User: I'm starting from a nanobody against YqaI-like protein from Bacillaceae. Residues are numbered sequentially along each chain, not by an antibody scheme.
Target sequence: MRDHPVIEQINRTGFPNMISQPVHAGIDYFGSEILAGDEIVIDENTGEVVLKENLEDYLVEVYEFRFTTAE
Starting binder sequence: QVQLQESGGGLEQPGGSLRLSCATSGVTGEIIAMGWYRQAPGKQRELVATFDSDDRTDYADFVEGRFTISRDNAKNTVYLQMNGLRPEDTAVYYCHALIRYGGLPIGFDYWGQGTQVTVSS

Computed backbone of the complex, before any changes:
């Protein structure tokens, strides 16, 4: 069974500019940085990736959802 | 959404040939690898052949030059030409795709439903 590629672990010694930086997994639809361990949503219909925290904004923008209260 | 559709399986005699096809539809990410796996009853699923996005191919040792993987980029279709079939090639053959979204460093696996290849003893 073929394993998925994984970003190489950042060496904690010998490479000064990489030790203190978080591992970046990419950017979401809104340009927010995605870090390892972040919760994400993939819209397979559009191919877009969104941080879970940005999902409601994405639904409003792309699918024209309306969020409201039932009165 | 992503669908992998295998075809071309069937019953064949030892020494015979089959050509498997796998058509991909509903893909909105980047396909970074495609290939074939197989699973015989009571055995673990095992790699047969793959392509990556650099057109590098990889074959399992048991293939012994008998199978050839190829692709038609315009159709997002991968083929497995199987020659010199043997009874031990009897298995369900699965199409596999590794698809990456949004520049993420890892891809996600997608599997077809499988096509049965049976080589009579």
């Amino acid at each position: 069974m073929r394993d998925h590629p994984v970003i190489e672990q950042i060496n904690r010694t010998g490479f000064p500019n990489m030790i203190s930086q978080p591992v970046h997994a990419g950017i979401d639809y809104f340009g927010s940085e995605i870090l390892a361990g972040d919760e994400i949503v993939i819209d397979e219909n559009t191919g877009e990736v969104v941080l879970k925290e940005n999902l409601e904004d994405y639904l409003v923008e792309v699918y024209e959802f309306r969020f409201t209260t039932a009165e | 959404q992503v669908q992998l559709q295998e075809s071309g399986g069937g019953l064949e005699q030892p020494g015979g040939s089959l050509r498997l096809s796998c058509a991909t539809s509903g893909v909105t990410g980047e396909i970074i690898a495609m290939g074939w796996y197989r699973q015989a009853p009571g055995k673990q699923r095992e790699l047969v052949a793959t392509f990556d996005s650099d057109d590098r191919t990889d074959y399992a040792d048991f293939v012994e030059g008998r199978f050839t993987i190829s692709r038609d980029n315009a159709k997002n279709t991968v083929y497995l030409q199987m020659n010199g079939l043997r009874p031990e090639d009897t298995a369900v053959y699965y199409c596999h795709a590794l698809i990456r979204y949004g520049g993420l460093p890892i891809g996600f696996d997608y599997w077809g439903q499988g096509t049965q290849v049976t080589v009579s003893s």
How does this design sit on the target?

Expert: The model can't settle on a placement, so no contact in the starting design can be trusted. The binder has the usual three loops: CDR1 around positions 26–33, CDR2 around 50–58, and CDR3 from about 99 to 110. It is the current lead until a mutant is predicted to beat it. Everything here, structures and effects alike, is what a structure prediction model expects, and real binding may differ.

User: Before I put T28→I + G107→N on the order sheet, one in CDR1 and one in CDR3, tell me: does the pair hurt binding to the target?

Expert: Yes, predicted binding suffers. The first substitution trades a small polar side chain for a greasy one, and the second gives a bare glycine a polar side chain. Neither the old residues nor the new ones have a reliable placement, so the contacts can't say why. The starting design stays the current lead.

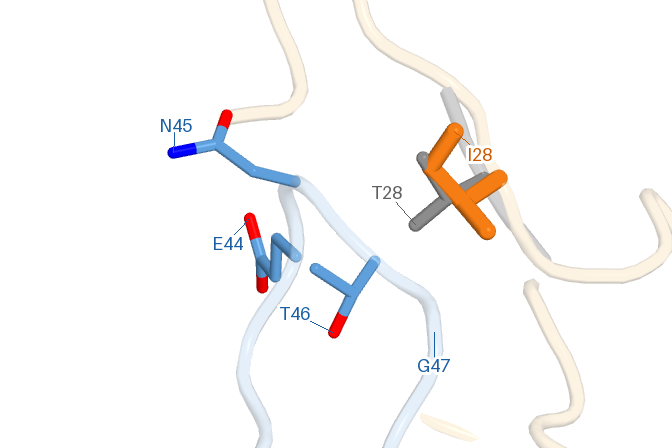
T28→I in close-up, with the old side chain in gray, the new one in orange and the target's E44, N45, T46 and G47 in blue; the old binder is laid onto the new pose. Each close-up shows one of several predicted models, with close polar atoms joined by dashes; the text goes by what most predictions agree on, which may be fewer bonds.

User: State how T50→I + D109→I alters the interaction. T50 is in CDR2, D109 near the end of CDR3.

Expert: The interaction is expected to be diminished. Both positions become isoleucine, which costs the binder a hydroxyl at 50 and a negative charge at 109. The model places neither version dependably, so there is no contact to blame, and the two effects can't be separated. The current lead is unchanged.

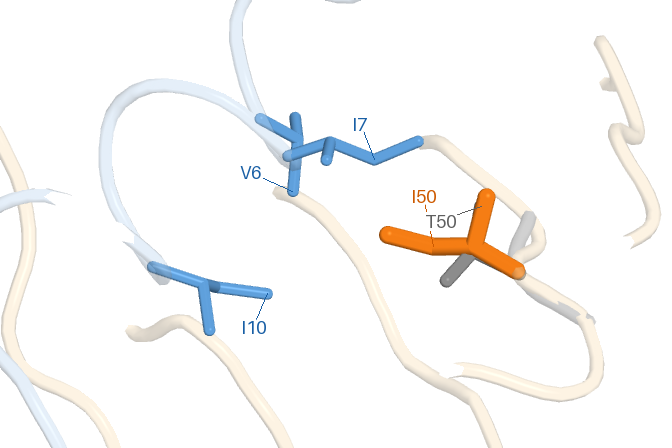
T50→I in close-up near the target's V6, I7 and I10, with the old binder laid onto the new pose.

User: Consider P105→I, in the middle of CDR3. Does it raise, lower, or preserve binding to the target?

Expert: It raises predicted binding, and by a large margin. P105 has no dependable contact, whereas I105 sits against the target's H24 and A25 and forms a backbone-to-backbone hydrogen bond with A25. Proline's ring stiffens the chain, so removing it may let the loop pair with A25. This is a lone substitution, so the gain belongs to it. P105→I becomes the current lead.

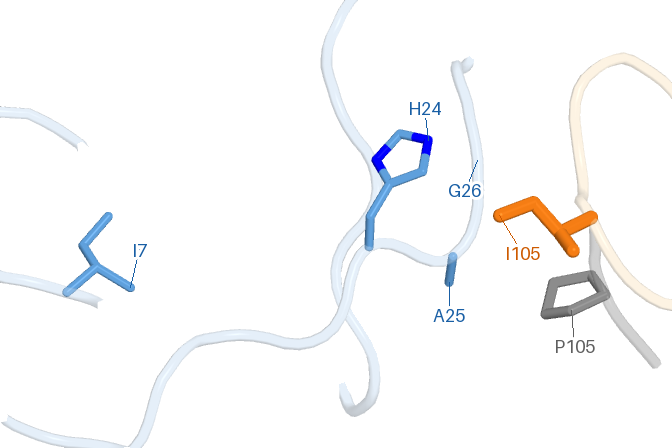
P105→I in close-up, with the target's I7, H24, A25 and G26.

User: Next is Y101→S + I105→Y, both in CDR3. Does this mutant hurt binding?

Expert: Yes, the model expects much weaker binding. In the current lead, Y101 lies against the target's I42, E44 and G47, while I105 holds H24 and A25. With serine and tyrosine in their places, neither position keeps a reliable contact. Serine is too small to replace an aromatic ring, which may be part of the problem, but the pair doesn't show which change does the damage. The lead keeps Y101 and I105.

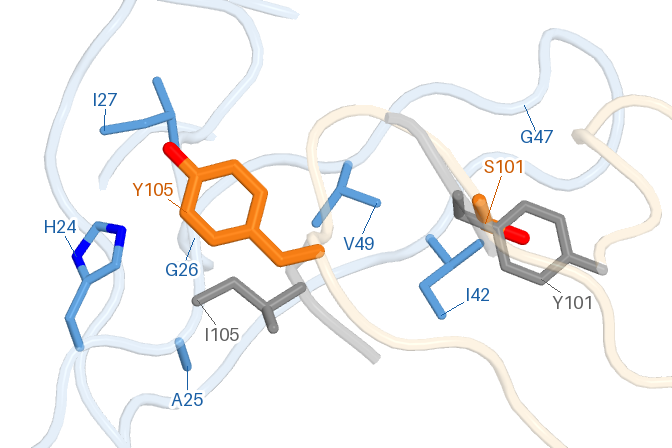
Y101→S and I105→Y in close-up, laid onto the earlier design's pose, with the target's H24, A25, G26, I27, I42, G47 and V49.

User: How does L104→F alter the interaction between binder and target?

Expert: It is predicted to be greatly diminished. L104 nestles among the target's I34, I40 and V49, a greasy patch that suits leucine. Phenylalanine is greasy too, yet the placement is lost. That points to size: the bulkier ring probably fits poorly here. Only one residue changes, so the loss is its own. L104 stays in the current lead.

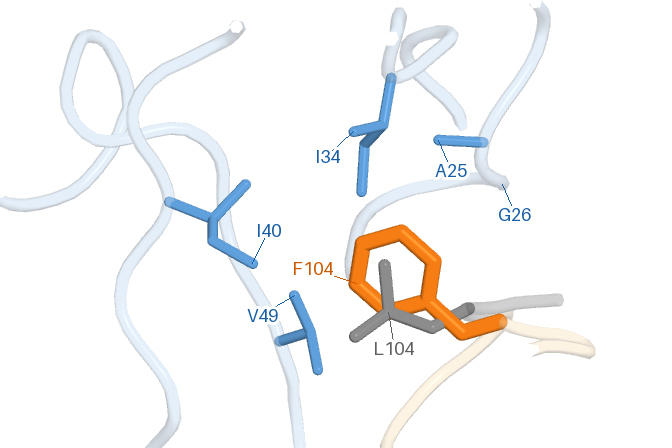
L104→F in close-up, laid onto the earlier design's pose, with the target's A25, G26, I34, I40 and V49.

User: Consider Y101→W + I106→Y, again in CDR3. Is binding raised, lowered, or preserved?

Expert: Raised, according to the model. W101 keeps the neighbors Y101 had, the target's I42, E44 and G47, and tryptophan offers them a larger aromatic surface. I106 had no lasting contact with the target; Y106 lightly brushes A25 and I40. In CDR1, T28 no longer rests against E44. Either substitution could be behind the gain, so the credit stays shared. The mutant becomes the current lead, with W101, I105 and Y106.

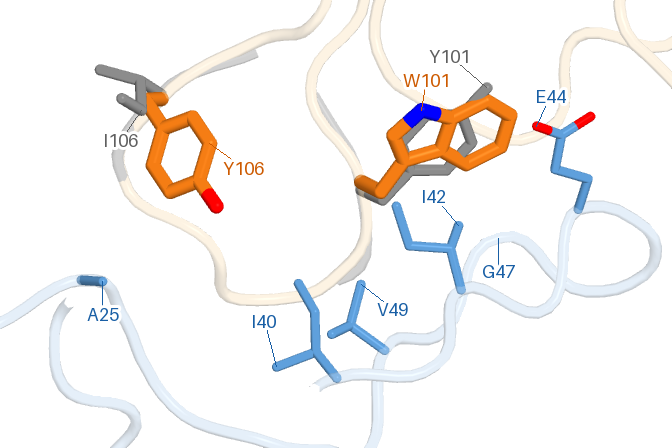
Y101→W and I106→Y in close-up, with the target's A25, I40, I42, E44, G47 and V49.

User: Before I order L104→H + Y106→L, does it hurt binding to the target?

Expert: Yes, predicted binding drops sharply. L104 gives up its place against the target's I34, I40 and V49, and Y106 its light touch on A25 and I40. Neither replacement is placed reliably. Histidine is more polar than leucine and probably suits that greasy patch less well, though Y106→L may contribute. The current lead stands.

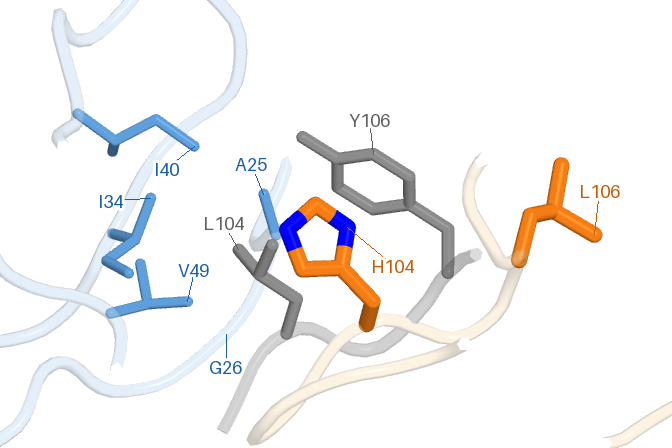
L104→H and Y106→L in close-up, laid onto the earlier design's pose, with the target's A25, G26, I34, I40 and V49.

User: State the effect of T28→I + G103→N, which returns to CDR1 and adds a CDR3 change.

Expert: The interaction is expected to be diminished. In the current lead, T28's side chain hydrogen-bonds to the backbone of the target's E44 and G47 and rests against N45 and T46. I28 only leans on G47, since isoleucine's side chain can't hydrogen-bond. N103 keeps the backbone-to-backbone hydrogen bond that G103 makes with I27 and adds side-chain contact there. The lost threonine bonds are the likelier cause, but the pair doesn't prove it. T28 and G103 remain in the lead.

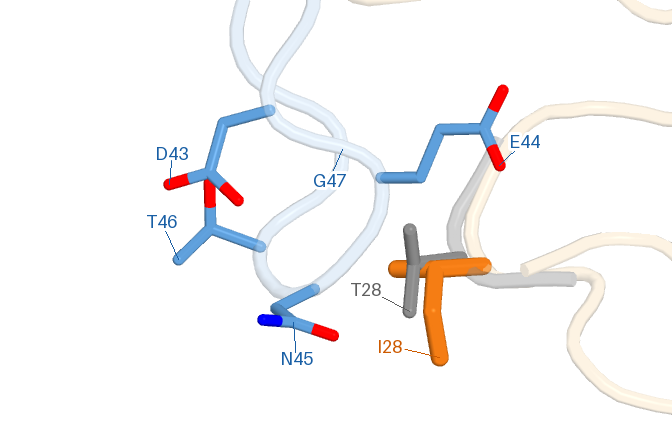
T28→I in close-up, with the target's D43, E44, N45, T46 and G47.

User: Does I105→N + Y106→F raise, lower, or preserve binding?

Expert: It preserves it, as far as the model can tell. N105 keeps the backbone-to-backbone hydrogen bond with the target's A25 and still rests on that residue. Its side chain also hydrogen-bonds to the backbone of H24, which may make up for the lost greasy contact. F106 sits more firmly on A25 than Y106 did, while L104 loses its contact with I34. With no predicted gain, the mutant isn't carried forward.

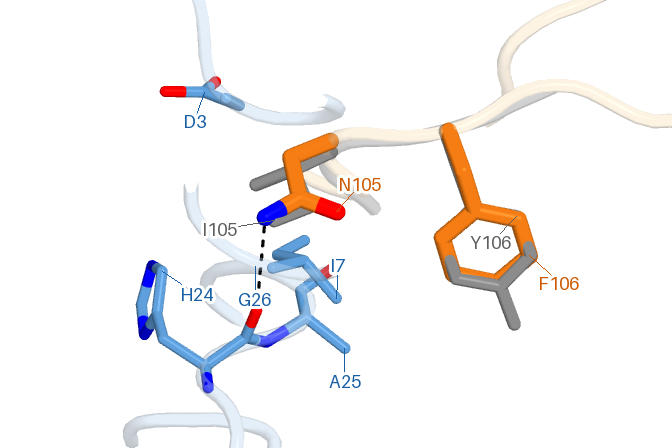
I105→N and Y106→F in close-up, with the old binder laid onto the new pose and the target's D3, I7, H24, A25 and G26.

User: W101→R would put a positive charge near the target's E44. Does it hurt binding?

Expert: Yes, the model predicts a large loss. R101 does form a salt bridge with E44, but W101's broad contact with I42, E44 and G47 disappears, and T28 no longer rests against N45. The new charge pair apparently doesn't make up for the lost aromatic surface. As a lone substitution, this is clear evidence about position 101. W101 stays.

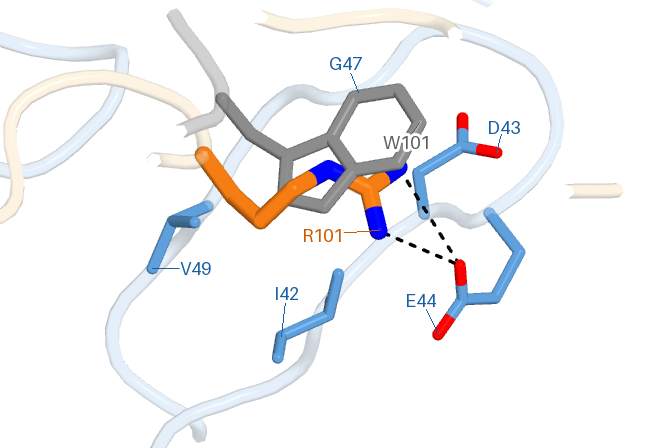
W101→R in close-up, with the old binder laid onto the new pose and the target's I42, D43, E44, G47 and V49.

User: How does G26→V + F108→I, in CDR1 and CDR3, alter the interaction?

Expert: It is predicted to be enhanced, though the contacts don't show why. G26 only grazed the target's E44, and V26 has no lasting contact. F108 sat against I42, and I108 touches it more lightly. L104 also loses I34. The visible contacts shrink while the prediction improves, so neither substitution can be singled out. The mutant becomes the current lead, now with V26 and I108.

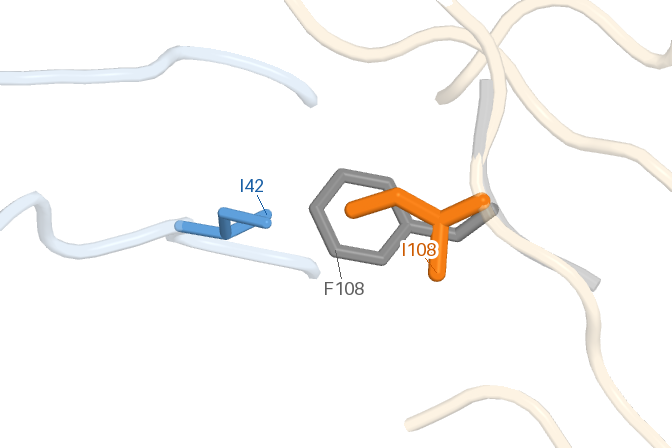
F108→I in close-up, with the target's I42.

User: Consider A33→I, at the end of CDR1. Does it raise, lower, or preserve binding?

Expert: Preserves it, in the model's view. Neither A33 nor I33 has a lasting contact with the target, so a larger greasy side chain here probably has nothing on the target to grip. A33 stays in the current lead.

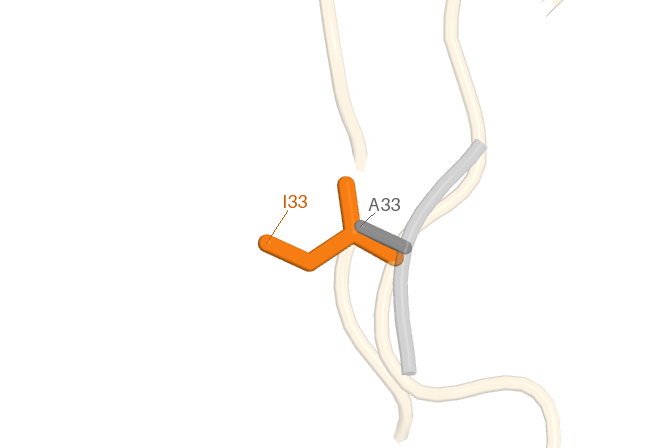
A33→I in close-up, with no target residue close enough to be drawn.

User: Does G103→P + Y110→L, both in CDR3, hurt binding to the target?

Expert: Yes, predicted binding falls steeply. G103 makes a backbone-to-backbone hydrogen bond with the target's I27, and Y110 hydrogen-bonds to E44. Neither contact can be relied on in the mutant. Leucine's side chain can't replace a tyrosine hydrogen bond, which may be part of the loss, but proline at 103 could matter as much. The current lead keeps G103 and Y110.

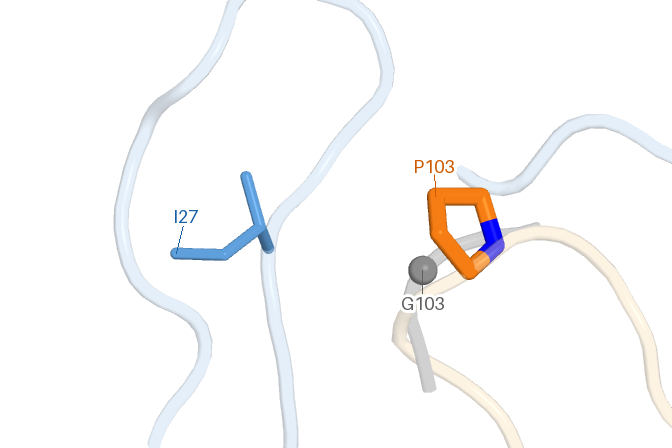
G103→P in close-up, laid onto the earlier design's pose, with the target's I27.

User: State how W101→N + I105→V alters the interaction.

Expert: The model expects it to be greatly diminished. W101's contact with the target's I42, E44 and G47 goes, as does I105's hold on H24 and A25. Valine is close to isoleucine in character, so the loss of the aromatic ring at 101 is the more likely culprit, though the pair leaves that open. The current lead is unchanged.

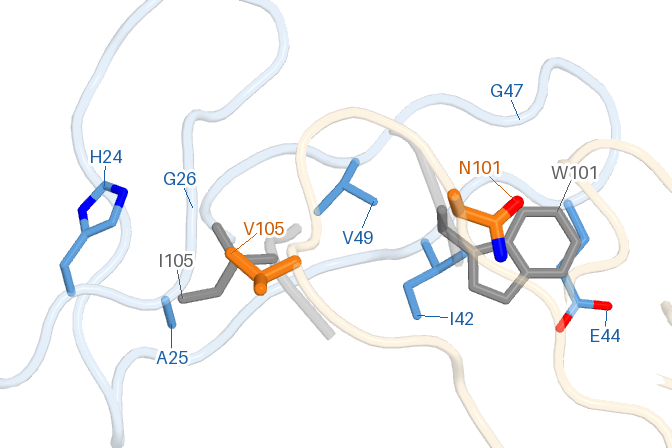
W101→N and I105→V in close-up, laid onto the earlier design's pose, with the target's H24, A25, G26, I42, E44, G47 and V49.

User: Is binding raised, lowered, or preserved by I32→L + D58→E, in CDR1 and CDR2?

Expert: Preserved, by the prediction. Both swaps are mild: one greasy side chain for another, and one acid for a slightly longer one. None of the four residues has a lasting contact with the target, which fits the flat result. The lead keeps I32 and D58.

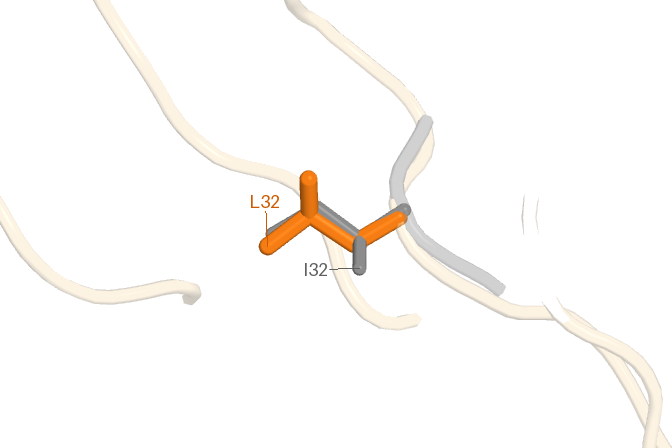
I32→L in close-up, with no target residue close enough to be drawn.

User: And W101→F + G102→I, side by side in CDR3: does that hurt binding?

Expert: No, it's predicted to be essentially neutral. F101 still covers the target's I42, E44 and G47, so an aromatic ring seems to be what matters there. I102 keeps G102's backbone-to-backbone hydrogen bond with G47 and adds contact with G47 and E48. The whole pose shifts: V2, Y106 and I108 gain contacts with E44, A25 and I42 respectively, while L104 loses I40. The gains and losses may roughly cancel. The current lead stays as it was.

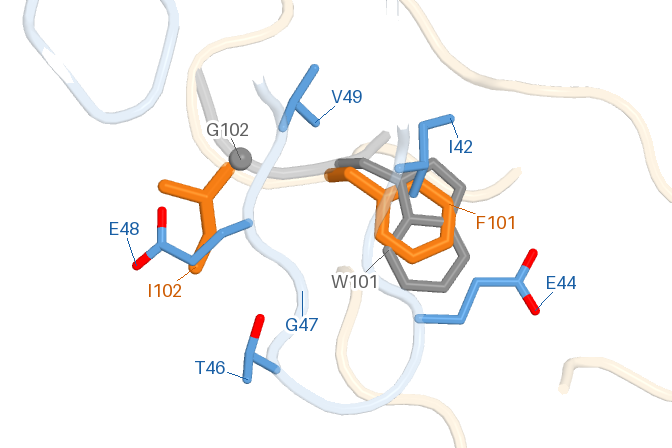
W101→F and G102→I in close-up, with the old binder laid onto the new pose and the target's I42, E44, T46, G47, E48 and V49.

User: Which design is the overall best, and how does it sit?

Expert: It is the lead carrying G26→V, Y101→W, P105→I, I106→Y and F108→I, predicted to bind far better than the starting design.
Final binder sequence: QVQLQESGGGLEQPGGSLRLSCATSVVTGEIIAMGWYRQAPGKQRELVATFDSDDRTDYADFVEGRFTISRDNAKNTVYLQMNGLRPEDTAVYYCHALIRWGGLIYGIDYWGQGTQVTVSS
Unlike the start, it has a well-defined predicted placement, held mostly by CDR3, with T28 helping from CDR1 and V2's backbone hydrogen-bonding to the target's E44.

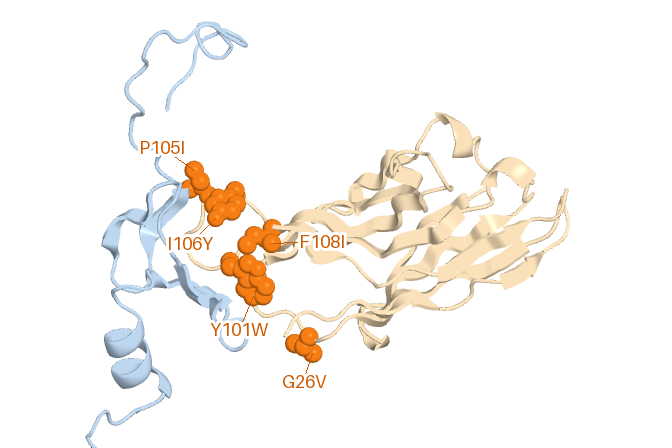
The whole final complex, with the target in pale blue, the binder in pale orange and the side chains that differ from the start as orange spheres.

User: So what does this target want from a binder?

Expert: The predictions favor a CDR3 that lies along the target's exposed strands and pairs with them through its backbone. G102, G103 and I105 bond this way to the target's G47, I27 and A25.

Position 101 wants a broad aromatic side chain over I42, E44 and G47. Tryptophan and phenylalanine both serve, and tyrosine works in an earlier lead. Arginine alone fails despite its salt bridge, and the mutants with serine or asparagine fail too, each alongside a change at 105.

Position 104 wants leucine against the greasy patch around I40 and V49. Avoid phenylalanine there, and probably histidine, which was tried only with a second change.

At 105, replacing proline is the clearest single gain. Isoleucine works and asparagine seems tolerated; tyrosine and valine appear only in mutants that also lose the aromatic at 101, so they remain unjudged.

Keep T28 for its side-chain hydrogen bonds to the backbone of E44 and G47: both mutants with isoleucine there are predicted to be worse, though each carries another change. Keep Y110 for its bond to E44, and avoid proline at 103, with the caution that those two were changed together.

Positions 32, 33 and 58 don't reach the target, and the mild changes tried there do little. The benefit of V26 with I108 is predicted but unexplained, so treat it as a result, not a rule.